The target is an XRE family transcriptional regulator from Alphaproteobacteria.

Target sequence: MSSTQNVRKLRSNHGRTLLPHTSAPPADRFPEAVAGALRREFGAVPGAVKQVVRITGANERAVRNWFEARNAPSGENLVALMGRSDEVLETVLHLAGRQDLIATRRLSGARDKLREMLAMIDDIQTG

Starting binder sequence: QKKKKKKAEKYKRIIKMLLDLLEELSDAIPSRGLSKRDIAEALEIIRLIRRKIRKLEKALLKLKQ

Here is the predicted structure of the unmutated complex.
């Protein structure tokens, strides 16, 4: 279904470089990172594009381009996505080199979840 | 009987949730960028989760009797 359309063109391995010809591709990395986050958050279900349209107000073609990593959302659209998606938020934090914030958020969340579970246990045990 | 079975079901659900949380923390700890303080706190939380799981497993066994 998806994957095979590009493979034939790329796979000649007899002494050719397996590395991409391009070095670190900074612009392409951001659109690809955002596309990956969108796919992880909203999945491949048929309504994914419409959900993102609803969140951002962007037109459907623009949103499809984001999912395909053809381009990235504008700053305003990215902020809207960050507000609704931990996947997008953490991707942006990772790209910004703020993995510390990702880890701290997850640690704080884990502490809150543990507190909730302790309360649930107490409720069961009292009655 | 029914109350015991309901309590056992609740404990099993909470154990599952605690195990999921433990995995989430274990995935997060190897990240670069964590301070020494954050790592120590994460390990403390993991220790608390594991202790609580053990206690719930014991309670579950007592309900089976």
């Amino acid at each position: 279904m998806s994957s095979t359309q590009n493979v034939r063109k790329l796979r000649s391995n007899h002494g050719r470089t397996l590395l991409p010809h391009t070095s670190a591709p900074p612009a392409d990395r951001f659109p690809e990172a955002v596309a990956g986050a969108l796919r992880r958050e909203f999945g491949a279900v048929p309504g994914a594009v419409k959900q993102v349209v609803r969140i951002t107000g962007a037109n459907e073609r623009a949103v499809r381009n984001w999912f395909e990593a053809r381009n990235a959302p504008s700053g305003e659209n990215l902020v809207a996505l960050m507000g609704r998606s931990d996947e997008v938020l953490e991707t942006v934090l990772h790209l910004a080199g703020r993995q510390d914030l990702i880890a701290t958020r997850r640690l704080s969340g884990a502490r809150d979840k543990l507190r909730e579970m302790l309360a649930m246990i107490d409720d069961i045990q009292t009655g | 009987q029914k109350k015991k079975k309901k309590k056992a079901e609740k404990y099993k659900r909470i154990i599952k949730m605690l195990l999921d949380l433990l995995e989430e923390l274990s995935d997060a700890i190897p990240s670069r960028g964590l301070s020494k303080r954050d790592i120590a706190e994460a390990l403390e939380i993991i220790r608390l989760i594991r202790r609580k799981i053990r206690k719930l497993e014991k309670a579950l066994l007592k309900l089976k009797q």

All structures and binding outcomes described here come from a structure prediction model, not from measurement.

## Round 1: P30A/I45M

With P30A in helix 1 and I45M in helix 2, the binder ranks higher than the start and becomes the reference, the design on which further edits are made and judged. I45 lies against target L107, whereas M45 reaches target A110, R111 and L114. The longer, unbranched side chain probably fits this patch better. Position 30 makes no lasting contact either way, so M45 is the likelier cause, although the edits are not tested apart.

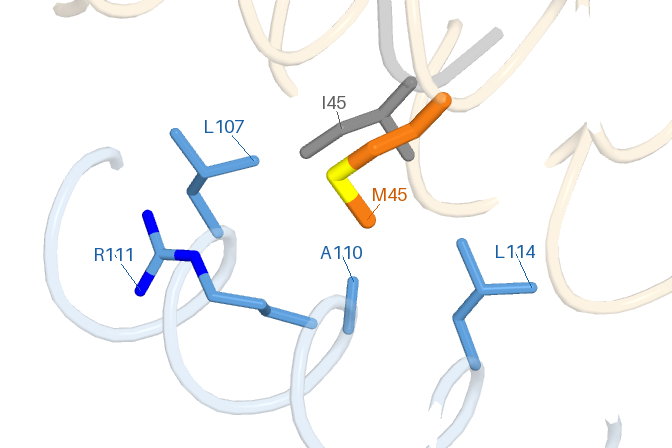
I45M beside target L107, A110, R111 and L114, with the old side chain in gray, the new one in orange and the target's residues in blue. Here and below, any dashes link polar atoms that lie close in one sampled model; only those that persist from model to model count as bonds in the text.

## Round 2: E24T/E41S

E24T/E41S, one edit in each helix, leaves the ranking about the same and is not kept. E24 forms a salt bridge with target K113, while T24 only grazes target A110. S41 replaces a salt bridge to target R111 with a hydrogen bond. Neither charge pair appears essential to predicted binding.

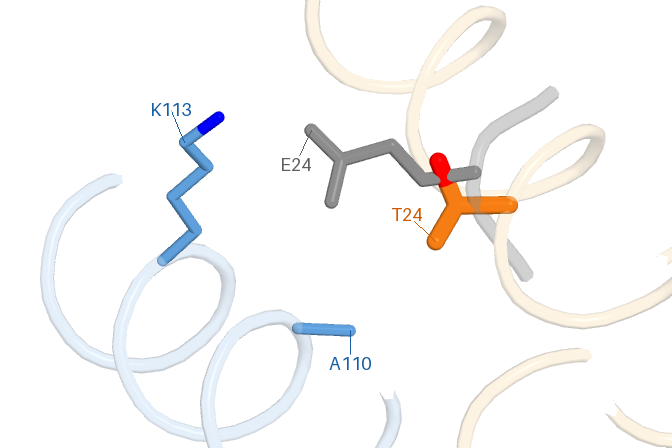
E24T with target A110 and K113.

## Round 3: L18K/E24M

The helix 1 pair L18K/E24M ranks level with the reference, which stays. K18 keeps little of the leucine's packing against target M117, and M24 leaves target K113 for G109 and A110. Elsewhere, binder K10 gains a salt bridge to target D123, and binder R13 and I14 meet target M120 and M117, respectively. Gains and losses may cancel.

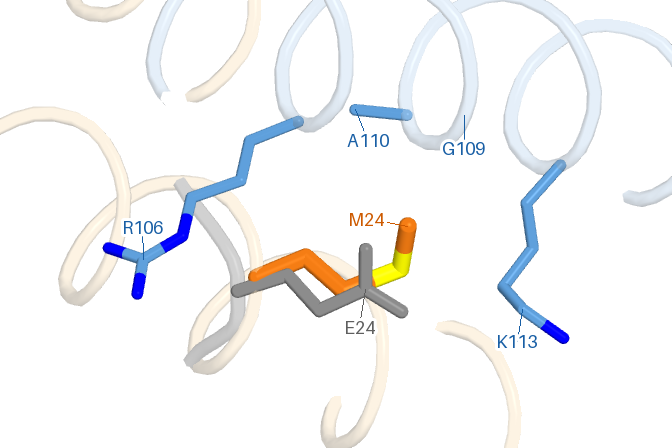
E24M near target R106, G109, A110 and K113, with the old binder laid onto the new pose.

## Round 4: L48T/K52N

L48T/K52N, in helix 2, makes no real difference to the ranking and is set aside. T48 rests against target L114 and L118, which L48 only brushes. N52 keeps the lysine's contact with target I121 but loses L118, and binder K55 gains a hydrogen bond to target Q125. This stretch seems to accept smaller polar side chains.

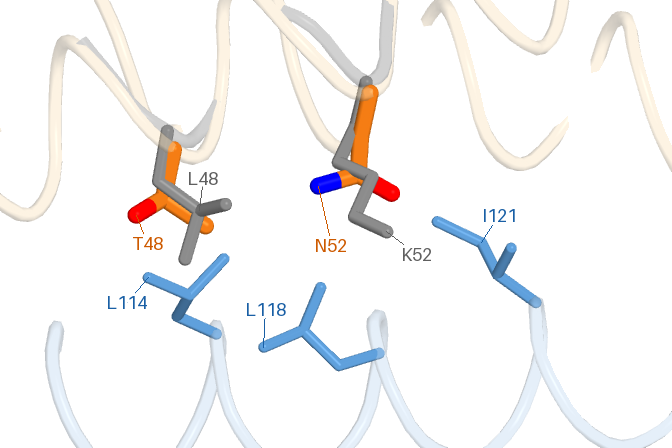
L48T and K52N with target L114, L118 and I121.

## Round 5: L18F/E41Y

An aromatic residue enters each helix with L18F/E41Y. The ranking holds steady, and so does the reference. F18 extends the leucine's contact with target M117 to L114 and I121. Y41 trades the salt bridge with target R111 for packing against R111 and L107. Wider contact does not by itself improve predicted binding.

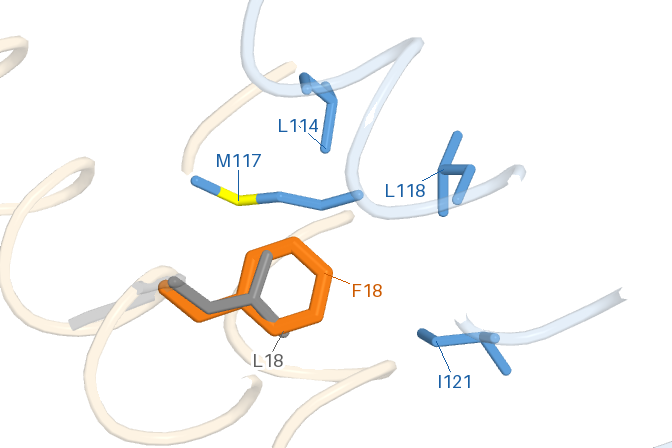
L18F among target L114, M117, L118 and I121, with the old binder superimposed on the new pose.

## Round 6: I14V

I14V, in helix 1, ranks about the same as the reference and is dropped. Valine, one carbon smaller, still meets target M120 and I121 but no longer reaches I124. The remaining hydrophobic contact is apparently enough.

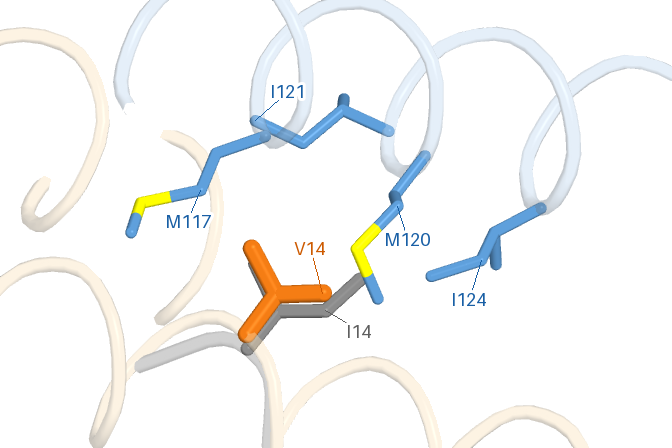
I14V with target M117, M120, I121 and I124.

## Round 7: E24W/M45L

The design carrying E24W/M45L ranks lower and is discarded. W24 gives up the salt bridge to target K113 and lies against R106 and A110. L45 retains target R111 but loses A110 and L114. Binder L34 also loses target L107, while binder D38 gains a hydrogen bond to target T104. Since earlier replacements of E24 are tolerated, leucine's shorter reach at 45 is a plausible cause, but the bulky tryptophan may contribute.

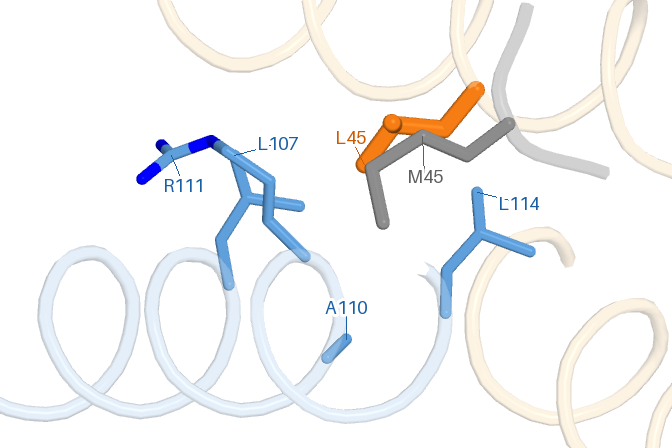
M45L with target L107, A110, R111 and L114.

## Round 8: E24N/L48Q

E24N/L48Q puts an amide in each helix and ranks neither higher nor lower, so the reference stands. N24 loses the salt bridge to target K113 and finds no stable partner. Q48, like leucine, only skims target L114 and L118, and binder M17 slips off target M120. Again the charge at 24 looks dispensable.

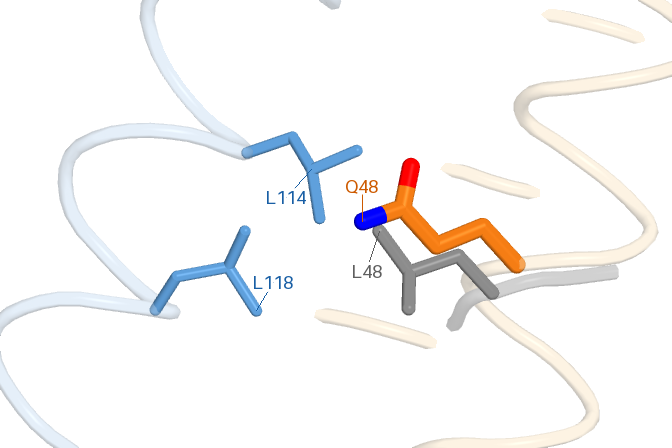
L48Q with target L114 and L118.

## Round 9: L21S/D38E

After L21S/D38E the ranking is essentially unchanged, and neither edit is retained. In helix 1, L21 sits among target A110, K113, L114 and M117, whereas serine makes only faint contact with A110 and M117. In helix 2, E38 keeps the aspartate's contact with target L107 and adds a hydrogen bond to T104. That bond may offset the lost packing, or L21 may matter less than its position suggests.

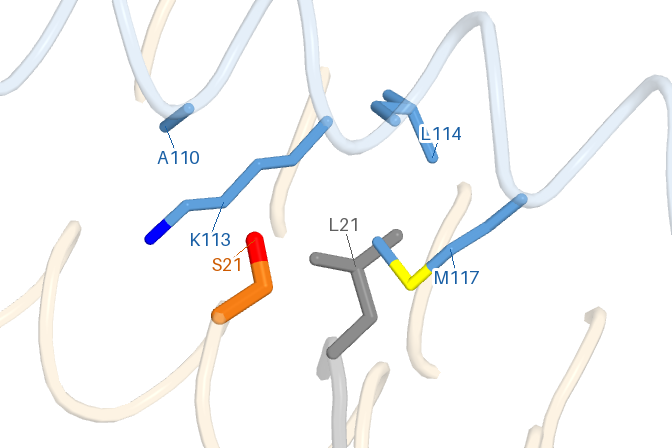
L21S with target A110, K113, L114 and M117.

## Round 10: M17K/M45Q

Replacing a methionine in each helix, M17K/M45Q ranks lower, so both methionines stay. K17 holds on to target M117 but loses M120. Q45 touches target R111 without reaching A110 or L114, just as L45 does. Glutamine is close to methionine in length, but its polar tip probably suits this nonpolar patch poorly. Either edit could account for the drop.

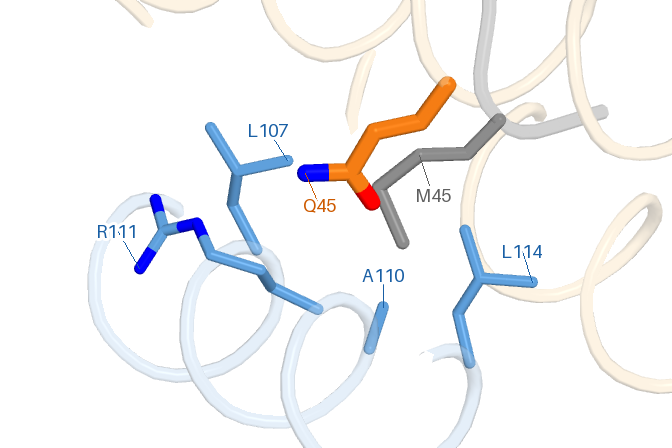
M45Q with target L107, A110, R111 and L114.

## Round 11: K7L

K7L, early in helix 1, ties with the reference and is not adopted. Lysine leans on target I124, presumably through its aliphatic stem, while leucine hardly reaches it. Extra hydrophobicity seems to offer little when the side chain is so weakly engaged.

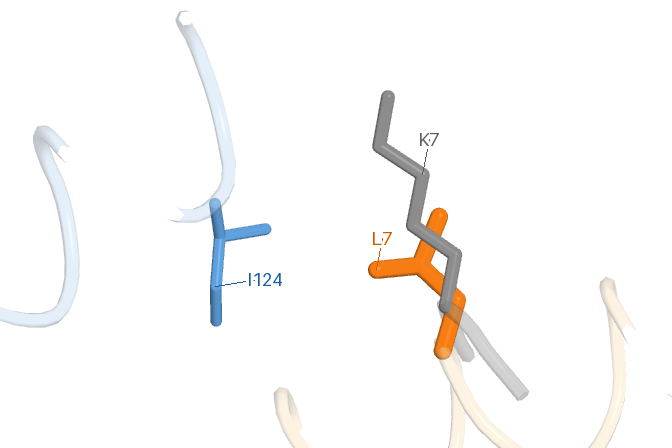
K7L with target I124.

## Round 12: G33Y

G33Y, in the loop between the helices, ranks higher and gives the new reference. Glycine has only glancing contact with target Q99, D100 and A103, whereas tyrosine settles against Q99 and D100. As a lone edit, it can take the credit. The ring probably supplies a packing surface where glycine has no side chain to offer.

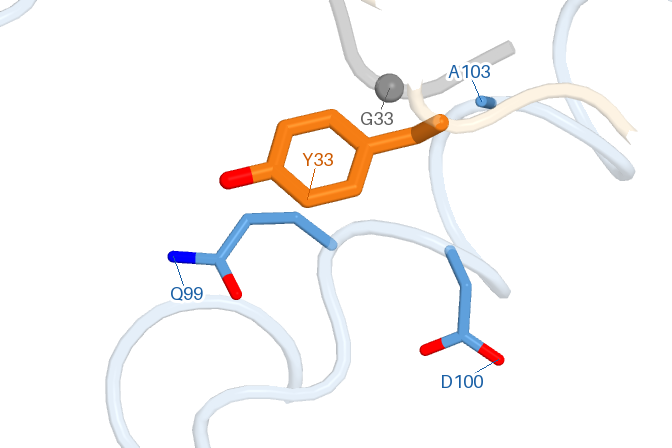
G33Y with target Q99, D100 and A103.

## Round 13: K7Y/E23K

The ranking does not shift appreciably with K7Y/E23K, and these helix 1 edits are left behind. Y7 exchanges packing against target I124 for a hydrogen bond to the backbone of target G127. Position 23 has no steady partner before or after. Binder I14 and K52 pick up target I124 and I121, respectively, with no evident benefit.

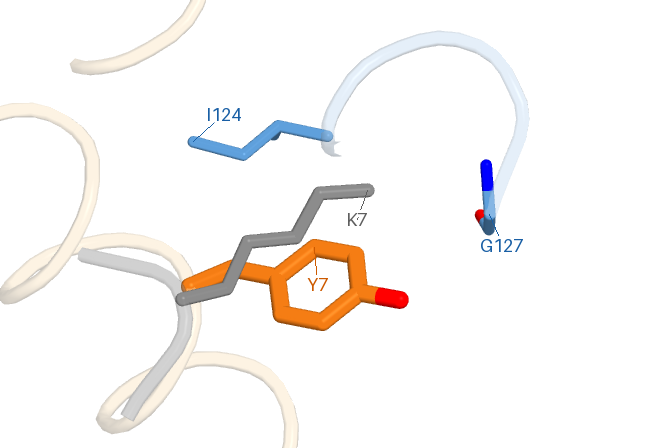
K7Y with target I124 and G127.

## Round 14: D38I

On its own, D38I in helix 2 ranks lower, and the reference keeps its aspartate. Both side chains touch target L107, but with isoleucine present, binder L34 loses its own contact with L107. The β-branched side chain may disturb how the neighboring loop sits on the target.

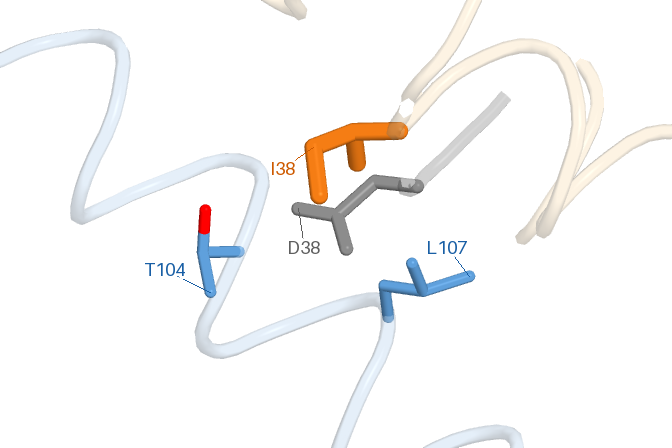
D38I with target T104 and L107.

## Round 15: S31E/D38Y

S31E/D38Y ranks on a par with the reference and goes no further. At the end of helix 1, position 31 swaps a light touch on target A103 for one on R106. Y38 keeps target L107 and adds T104, while binder L34 moves from L107 to T104. Losing the L34 contact with target L107 therefore cannot fully explain round 14. Here the new packing against T104 may compensate.

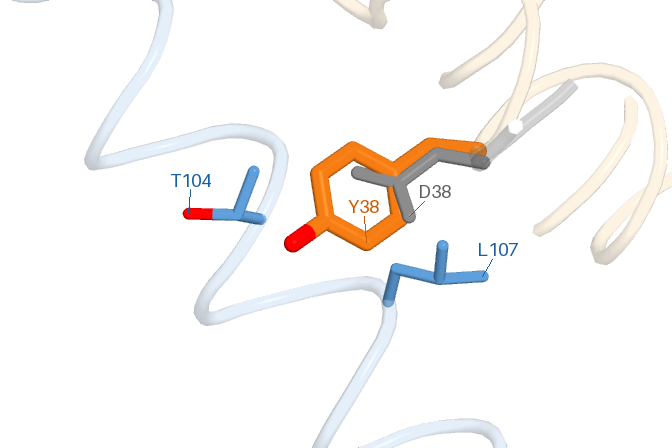
D38Y with target T104 and L107.

## Round 16: K12Q/A28L

With K12Q/A28L, both in helix 1, the design ranks higher and takes over as the reference. Neither lysine nor glutamine at 12 makes lasting contact with the target. A28 makes none either, but L28 reaches target A103, R106 and L107. Leucine probably fills space that alanine leaves open, making it the likelier contributor, though the pair is not separated.

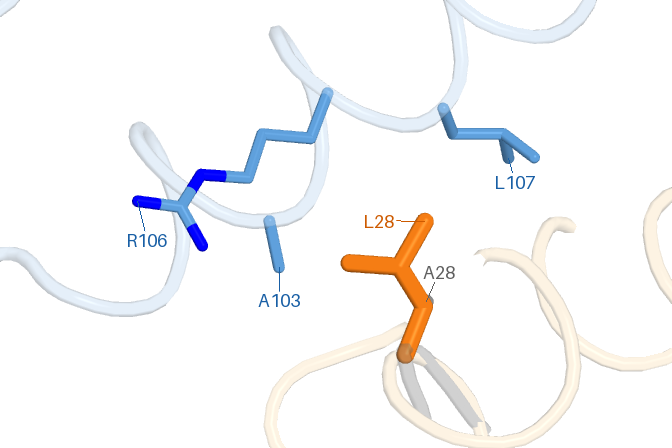
A28L with target A103, R106 and L107.

## The final design

The round 16 design is the best overall. It carries K12Q/A28L/P30A/G33Y/I45M, ranks far higher than the start, and has a confidently predicted interface.

Final binder sequence: QKKKKKKAEKYQRIIKMLLDLLEELSDLIASRYLSKRDIAEALEMIRLIRRKIRKLEKALLKLKQ

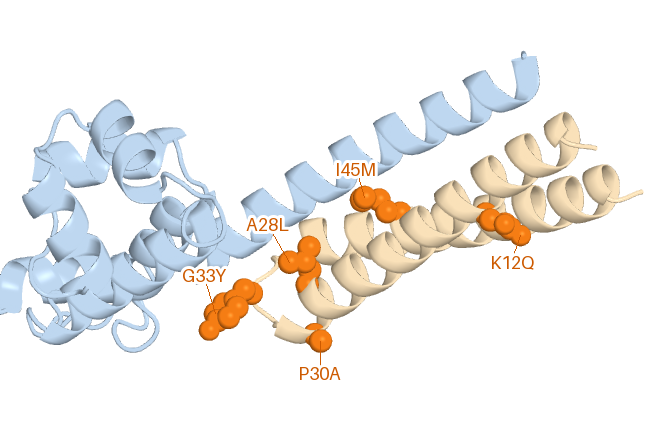
The whole final complex, with the target in pale blue, the binder in pale orange and the side chains that differ from the start as orange spheres.

## What this target wants from a binder

The predictions favor a binder that covers the largely hydrophobic helical surface from target Q99 to I124. Each step up includes a side chain that reaches farther: tyrosine at 33 against target Q99 and D100, leucine at 28 against target A103, R106 and L107, and methionine at 45 against target A110, R111 and L114. Only the tyrosine is tested alone.

Binder I14, M17, L18, L21, I49 and L56 provide nonpolar packing farther along, around target L114, M117, M120 and I121. Binder K52 meets target L118, and K7, K10 and Y11 gather at target I124. Many edits in this region are tolerated, but none of those variants ranks higher. The salt bridges from binder E24 and E41 appear replaceable.

The predictions argue against isoleucine at 38, where aspartate serves and variants with glutamate or tyrosine hold level. They also disfavor E24W/M45L and M17K/M45Q, which both pull position 45 away from target A110 and L114. That position appears to want a long, flexible, nonpolar side chain.